# Reading an Interface: A Nanobody Meets an Ester Cyclase

Our target is an ester cyclase from the bacterium Aequorivita, possibly one domain of a longer protein.

Target sequence: MVDLNISYLERKIIMSKERNIQAQETFGDAVNSGNLENIRGVVSENVKDHDPAEIQGKGAQGFIDFFSMMRKAFPDFKVDVKHMVTDEENVSFAYTASGTHKGNFMGISPTGKSFQVRGMQISRFEDGKLIERWGSTDELGILKQLGFDPTS

The site combines greasy and acidic surface. One loop runs from His50 to Gln56 and carries Glu54. A second, Phe105 to Ile108, is mostly hydrophobic. Helical residues Phe66, Met69 and Met70 add more greasy surface, another helix offers Glu139, Leu140 and Leu143, and the stretch from Phe148 to Ser152 lies at the edge.

The binder is a nanobody, a single antibody domain that makes its contacts here through three loops, CDR1 to CDR3. Both chains are numbered sequentially.

Starting nanobody: QVQLQESGGGSVQAGGSLKLSCAASGRNFNLIIMGWFRQAPGQDREFVATIALDGYTRYADSVKGRFTISRDNAKNTGYLQMNSLKPEDTAVYYCAASHLMGRLGRGAGVYWGQGTQVTVSS

In silico complex, binder last:
Amino acid sequence: MVDLNISYLERKIIMSKERNIQAQETFGDAVNSGNLENIRGVVSENVKDHDPAEIQGKGAQGFIDFFSMMRKAFPDFKVDVKHMVTDEENVSFAYTASGTHKGNFMGISPTGKSFQVRGMQISRFEDGKLIERWGSTDELGILKQLGFDPTS
Amino acid sequence: QVQLQESGGGSVQAGGSLKLSCAASGRNFNLIIMGWFRQAPGQDREFVATIALDGYTRYADSVKGRFTISRDNAKNTGYLQMNSLKPEDTAVYYCAASHLMGRLGRGAGVYWGQGTQVTVSS
């Protein structure tokens, strides 16, 4: 029966971290389910993406359009978070991205092959809204597994 | 395994036009991104324009509205139509290409041409 007397500041930090984790999970669930409009609720209007894809536009709509393209090319596209580290502002995670090439991928006819690769991301949040992002996915691994190995 | 060869450079007076071409040869396993960069003497190489395999384009602010990038995927050739040229556009123009979706830049996975000179005189 001992209450945790958490200071106001400590409780505010815990709630901020929990809100940011929930926002990142909302983003991931939107990508995995294809309910991509849900991304809009967790992305700031002024979000800065340091590592956008070349075809990625600005803001929440940029993410929505990019993942729409990915899911058209790979209808089973999935991002599976494997490890997460957080602080007051940041949610960082390692993930596995996977898909089967069953649709047109940026003009490339479907191959029927599948991929599974590692990616990493740091997401910085303010009040449960994504304001800044760094990320890298093993794109060479995707190409190799789909049969487009540029190194051979 | 991919070689890029630029052509179409030259000298022109301000207000004029030039069209650059970039022919890709070798093993061209779907060059997802093709683009152009430029470098004036004593300056860093700077982004000009990119075009994705599906036709999506991006331009530097300094050339937007004046330059048009295009590509012919059957010929594995990219083009840069440069209109309303200014002396500030004088540079060596480099074609770049990648099999990856990320932005073109320094590092692995990007093929570069040898460059073609564009000179715009007052």

In the starting model, the binder's CDR1 residues Asn30 and Ile32 rest on the target's Ile108. In CDR2, Thr50 hydrogen-bonds to target Glu54, Arg58 forms a salt bridge with it, and Tyr56 covers Ile55. In CDR3, Met101 sits among Phe66, Met70, Phe105 and Met106 of the target, and its backbone bonds to Glu54 and Glu139.

Everything here, structures and rankings alike, is computed; nothing has been measured in an assay. In each round we make one or two replacements in the baseline, the best design so far, and ask how the prediction responds.

## Round 1: Leu100Phe

We begin in CDR3 of the binder. Leu100 lies against Glu139 and Leu143 on the target's helix, and the replacement is phenylalanine.

The new design ranks higher, so Phe100 joins the baseline. It keeps both contacts and adds target Leu140. The likely reason is size: a larger hydrophobic side chain can cover more of this greasy patch.

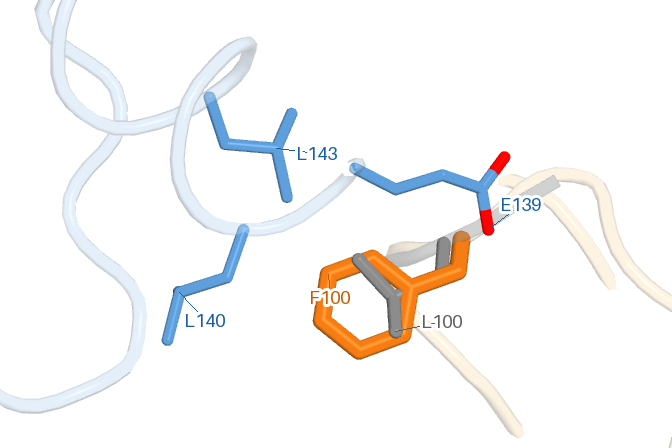
Close-up of Leu100Phe, with the old side chain in gray, the new one in orange and the target's Glu139, Leu140 and Leu143 in blue. These views use one predicted model apiece and draw its polar contacts as dashes; only those that persist from model to model count as bonds in the text.

## Round 2: Phe100Gly

Same position, opposite direction. Phe100 now touches target Glu139, Leu140 and Leu143, and glycine takes away the whole side chain.

Predicted affinity decreases sharply, and the baseline stands. Gly100 only grazes Leu143. Elsewhere the binder's Leu53 picks up Met106, and the backbone of Leu104 gains a hydrogen bond to Glu54, but neither makes up the difference. Presumably the lost hydrophobic surface is what hurts.

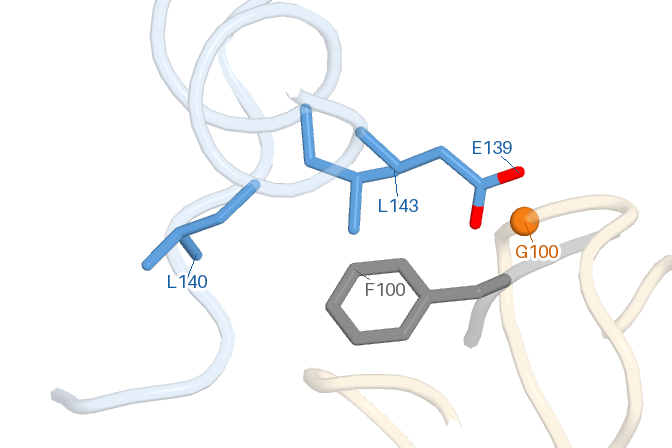
Close-up of Phe100Gly, with the target's Glu139, Leu140 and Leu143.

## Round 3: Phe29Ser + Ile32Leu

We move to CDR1 with two replacements. The binder's Phe29 rests on the target's Phe148, while Ile32 covers Met106 and Ile108.

The pair comes out ahead in the prediction, and both replacements enter the baseline. Ser29 has no lasting contact with the target, and Leu32 touches the same two residues as Ile32 did. The contacts therefore don't explain the gain, and we can't divide it between the two.

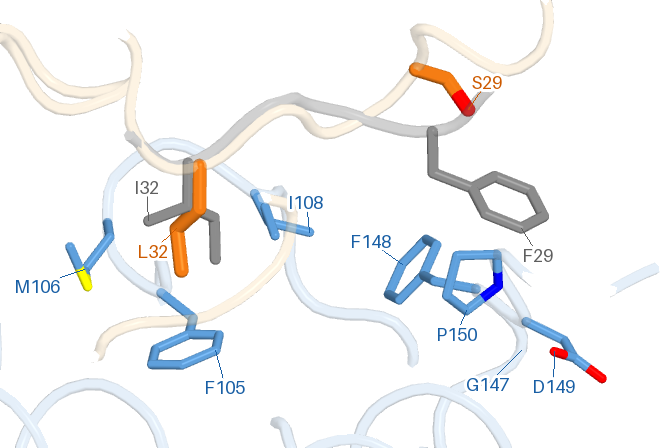
Close-up of Phe29Ser and Ile32Leu, with the target's Phe105, Met106, Ile108, Gly147, Phe148, Asp149 and Pro150.

## Round 4: Arg58Lys + Leu104Ile

Arg58, in CDR2, holds target Glu54 through a salt bridge. Leu104, in CDR3, makes only marginal contact with the same glutamate. Lysine keeps the positive charge; isoleucine keeps the greasy character.

Conservative as it looks, the double replacement ranks far lower, and the baseline is unchanged. The model can't settle either new side chain against the target. Since lysine is also positively charged, charge alone doesn't account for the drop, and the pair leaves open which replacement matters more.

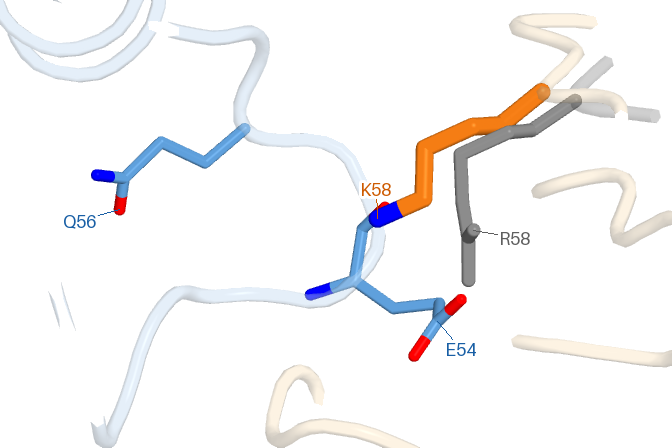
Close-up of Arg58Lys, with the target's Glu54 and Gln56.

## Round 5: Phe100Gly

Here is the replacement from round 2 again, now in a baseline carrying Ser29 and Leu32. Phe100 still covers target Glu139, Leu140 and Leu143.

The design again falls far behind in the prediction and is set aside. Gly100 merely brushes Glu139 and Leu143. The binder's Arg27 also loses its side-chain hydrogen bond to the backbone of Ser152, and Met101 loses its contact with Glu139. The inference from round 2 still fits: without a side chain, there is little to cover the helix.

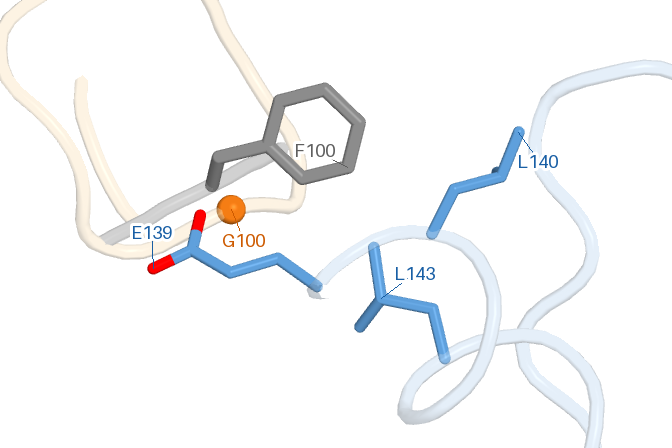
Close-up of Phe100Gly in the later baseline, with the target's Glu139, Leu140 and Leu143.

## Round 6: His99Val

Next door in CDR3, the binder's His99 lies against the target's Pro150. Valine is smaller and has no ring.

Predicted affinity drops by a wide margin, so His99 stays. Val99 finds no reliable position in the model. A plausible reading is that the flat ring suits the proline better than a short branched side chain does.

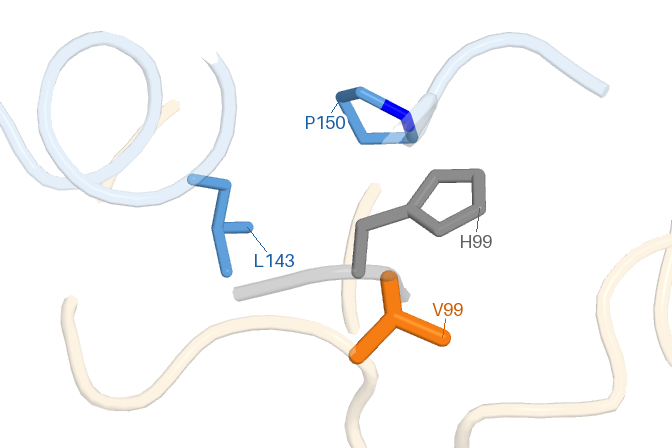
Close-up of His99Val, with the target's Leu143 and Pro150.

## Round 7: Leu32Val

Back in CDR1, the binder's Leu32 spans target Met106 and Ile108. Valine is hydrophobic too, but shorter.

It ranks far lower, and Leu32 remains. Val32 still reaches Met106 but no longer Ile108, and neighbouring Asn30 loses Ile108 as well. Reduced size is the likely cause.

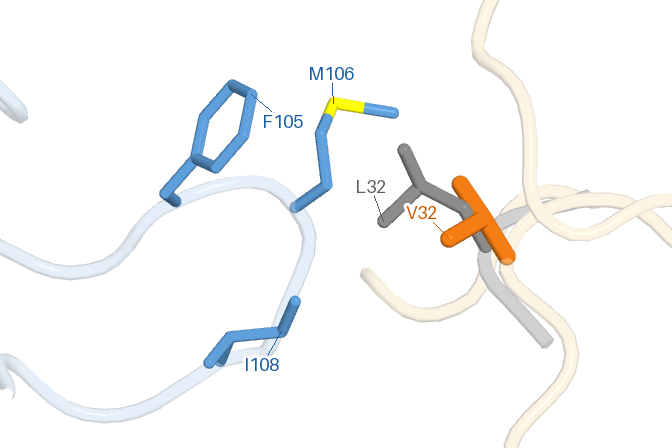
Close-up of Leu32Val, with the target's Phe105, Met106 and Ile108.

## Round 8: Tyr56Gly + Phe100His

This round touches two loops. In CDR2, the binder's Tyr56 covers target Ile55; in CDR3, Phe100 covers Glu139, Leu140 and Leu143. Glycine removes one side chain, and histidine swaps the other for a more polar ring.

The prediction puts this design far behind, and neither replacement is kept. Neither new residue is placed with any confidence. Losing hydrophobic cover at both points may explain it, but their shares can't be separated.

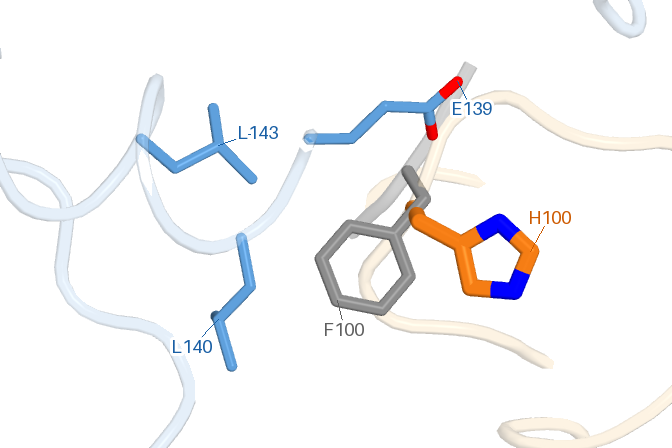
Close-up of Phe100His, with the target's Glu139, Leu140 and Leu143.

## Round 9: Gly102Arg

Gly102 sits in CDR3, close to the target's Pro52, Ala53, Glu54 and Glu139 but with only slight contact. Arginine brings a long, positively charged side chain.

Predicted affinity increases, and Arg102 enters the baseline. It forms a salt bridge with Glu139, and its backbone hydrogen-bonds to the same residue. The backbone of Leu104 also gains a bond to Glu54. Opposite charges offer a straightforward explanation.

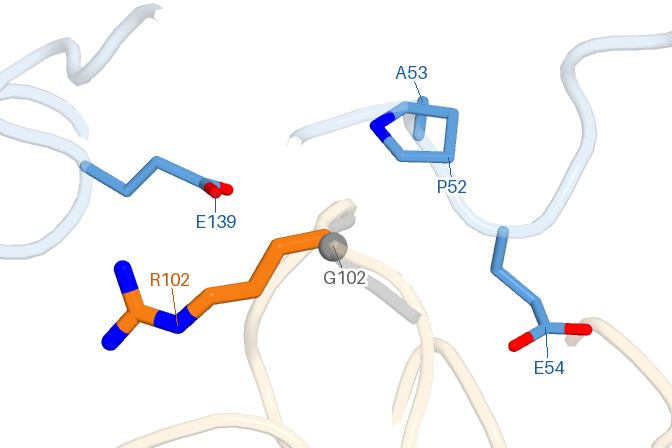
Close-up of Gly102Arg, with the target's Pro52, Ala53, Glu54 and Glu139.

## Round 10: His99Phe + Leu104Pro

Two CDR3 positions change. His99 rests on target Pro150, and the backbone of Leu104 now bonds to Glu54. Phenylalanine keeps a ring at 99; proline stiffens the chain at 104.

The design ranks far lower, leaving the baseline as it was. Phe99 still covers Pro150, but Pro104 has no steady contact, and the binder's Leu32 loses Ile108. The lost backbone bond makes proline the likelier culprit, though this round alone can't prove it.

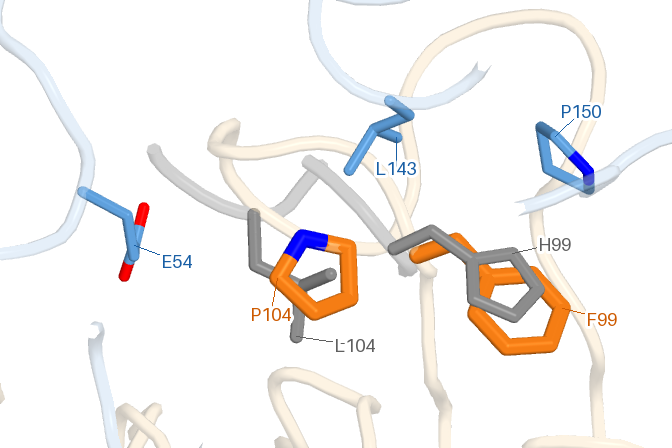
Close-up of His99Phe and Leu104Pro, with the target's Glu54, Leu143 and Pro150.

## Round 11: Ala52Val + His99Phe

Phenylalanine returns at 99, this time with a CDR2 partner. The binder's Ala52 makes slight contact with target Ile55 and Met106; His99 again rests on Pro150.

This pair comes out ahead in the prediction, and the baseline takes both. Val52 now sits firmly against Met106, while Phe99 keeps Pro150. Added hydrophobic surface at 52 may help, but the two replacements arrive together and the credit stays shared.

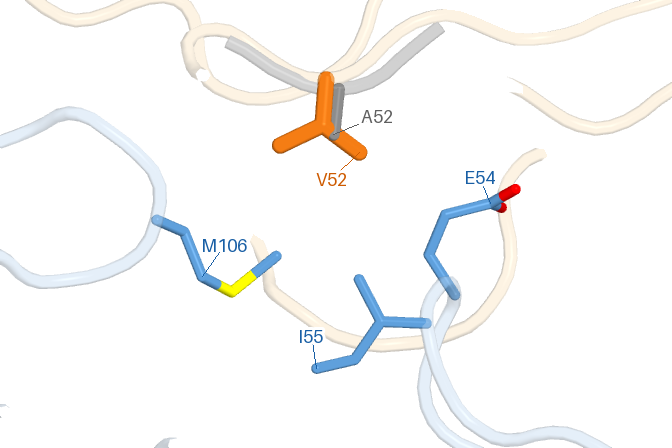
Close-up of Ala52Val, with the target's Glu54, Ile55 and Met106.

## Round 12: Tyr56Met

The binder's Tyr56 covers target Ile55. Methionine is flexible and hydrophobic, without the ring or the hydroxyl.

The prediction barely moves, and the baseline keeps tyrosine. Met56 makes the same contact with Ile55, which suggests that a sizeable side chain can do this job without being aromatic.

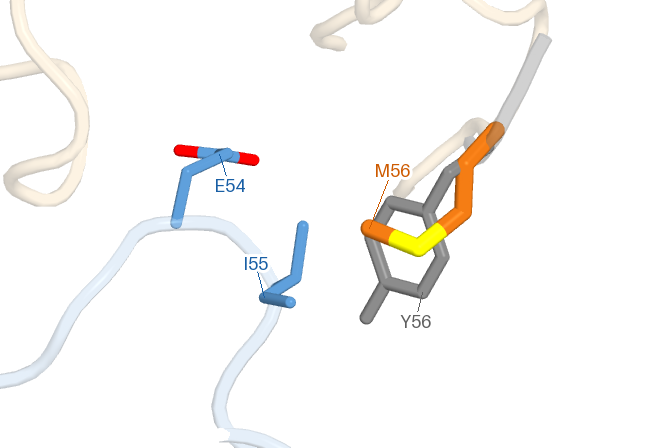
Close-up of Tyr56Met, with the target's Glu54 and Ile55.

## Round 13: Phe100Val

We return to Phe100 and its three target neighbours, Glu139, Leu140 and Leu143. Valine is hydrophobic but much smaller.

It falls far behind in the prediction, and Phe100 stays. Val100 keeps only Glu139. The binder's Asn30, Leu32 and Leu53 all lose Ile108, while Arg103 gains a side-chain hydrogen bond to the backbone of Ala53. Valine is probably too small to cover the two leucines.

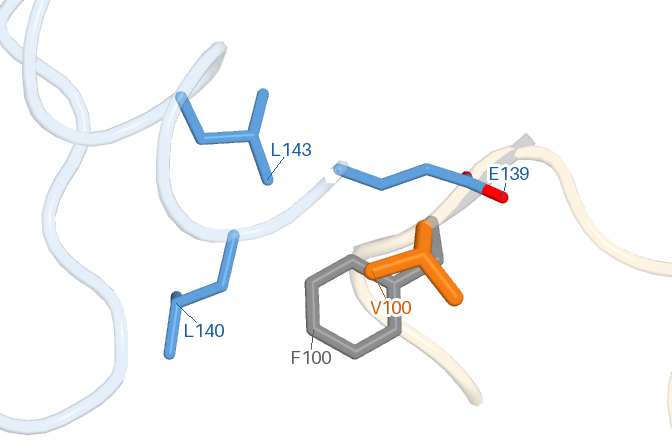
Close-up of Phe100Val, with the target's Glu139, Leu140 and Leu143.

## Round 14: Phe100Leu

Now the original leucine goes back in at 100, in place of the phenylalanine that covers Glu139, Leu140 and Leu143.

Predicted affinity decreases, and the baseline holds. Leu100 touches only Glu139, and Asn30 loses Ile108. As in round 1, the comparison favors phenylalanine, consistent with its larger hydrophobic surface.

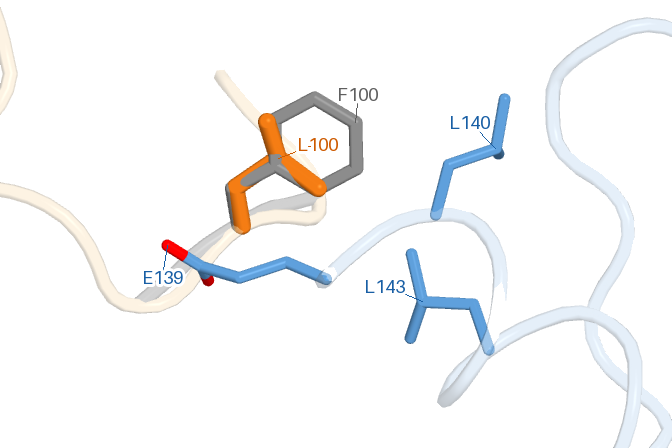
Close-up of Phe100Leu, with the target's Glu139, Leu140 and Leu143.

## Round 15: Thr50Val + Tyr56Leu

Both replacements are in CDR2. The binder's Thr50 hydrogen-bonds to target Glu54 and rests against it; Tyr56 covers Ile55.

The pair ranks far lower and is not adopted. Val50 still touches Glu54 but can't hydrogen-bond through its side chain, and Leu56 still covers Ile55. Arg103 gains a bond to the backbone of Ala53. The missing bond at 50 is the plainest suspect, though the effects remain joined.

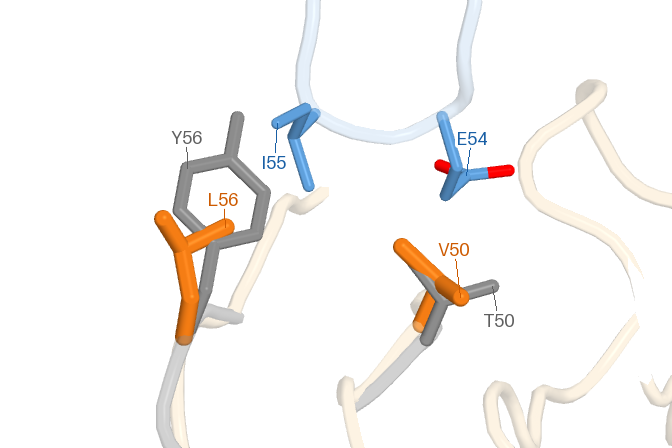
Close-up of Thr50Val and Tyr56Leu, with the target's Glu54 and Ile55.

## What this target wants

The best design is the baseline from round 11, predicted to be far better than the start. It carries Phe29Ser, Ile32Leu, Ala52Val, His99Phe, Leu100Phe and Gly102Arg.

Final nanobody: QVQLQESGGGSVQAGGSLKLSCAASGRNSNLLIMGWFRQAPGQDREFVATIVLDGYTRYADSVKGRFTISRDNAKNTGYLQMNSLKPEDTAVYYCAASFFMRRLGRGAGVYWGQGTQVTVSS

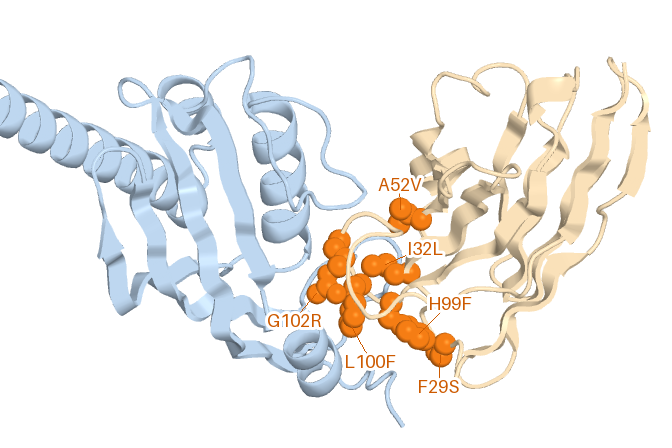
The whole final complex, with the target in pale blue, the binder in pale orange and the side chains that differ from the start as orange spheres.

The clearest lesson is at binder position 100. Facing Glu139, Leu140 and Leu143, the predictions favor a large, aromatic, hydrophobic residue: phenylalanine beats leucine, valine and glycine, and histidine fails in company with another change. At 32, leucine reaches both Met106 and Ile108, and trimming it to valine costs a lot.

The acidic residues want partners. Arginine at 102 pairs with Glu139. Near Glu54, the predictions favor keeping Arg58 and Thr50, though both were tested only alongside other changes. The same doubt applies to Leu104, whose backbone also bonds to Glu54; proline there looks risky.

At 99, a ring against Pro150 looks better than valine, and phenylalanine is accepted alongside Val52. At 56, tyrosine and methionine cover Ile55 about equally well. Met101, never varied, sits at the center of the modelled interface and is sensibly left alone.

In short, the predictions favor filling the greasy patches with side chains large enough to span them, and answering the glutamates with positive charge or hydrogen bonds. They warn against shrinking the residues that do the covering.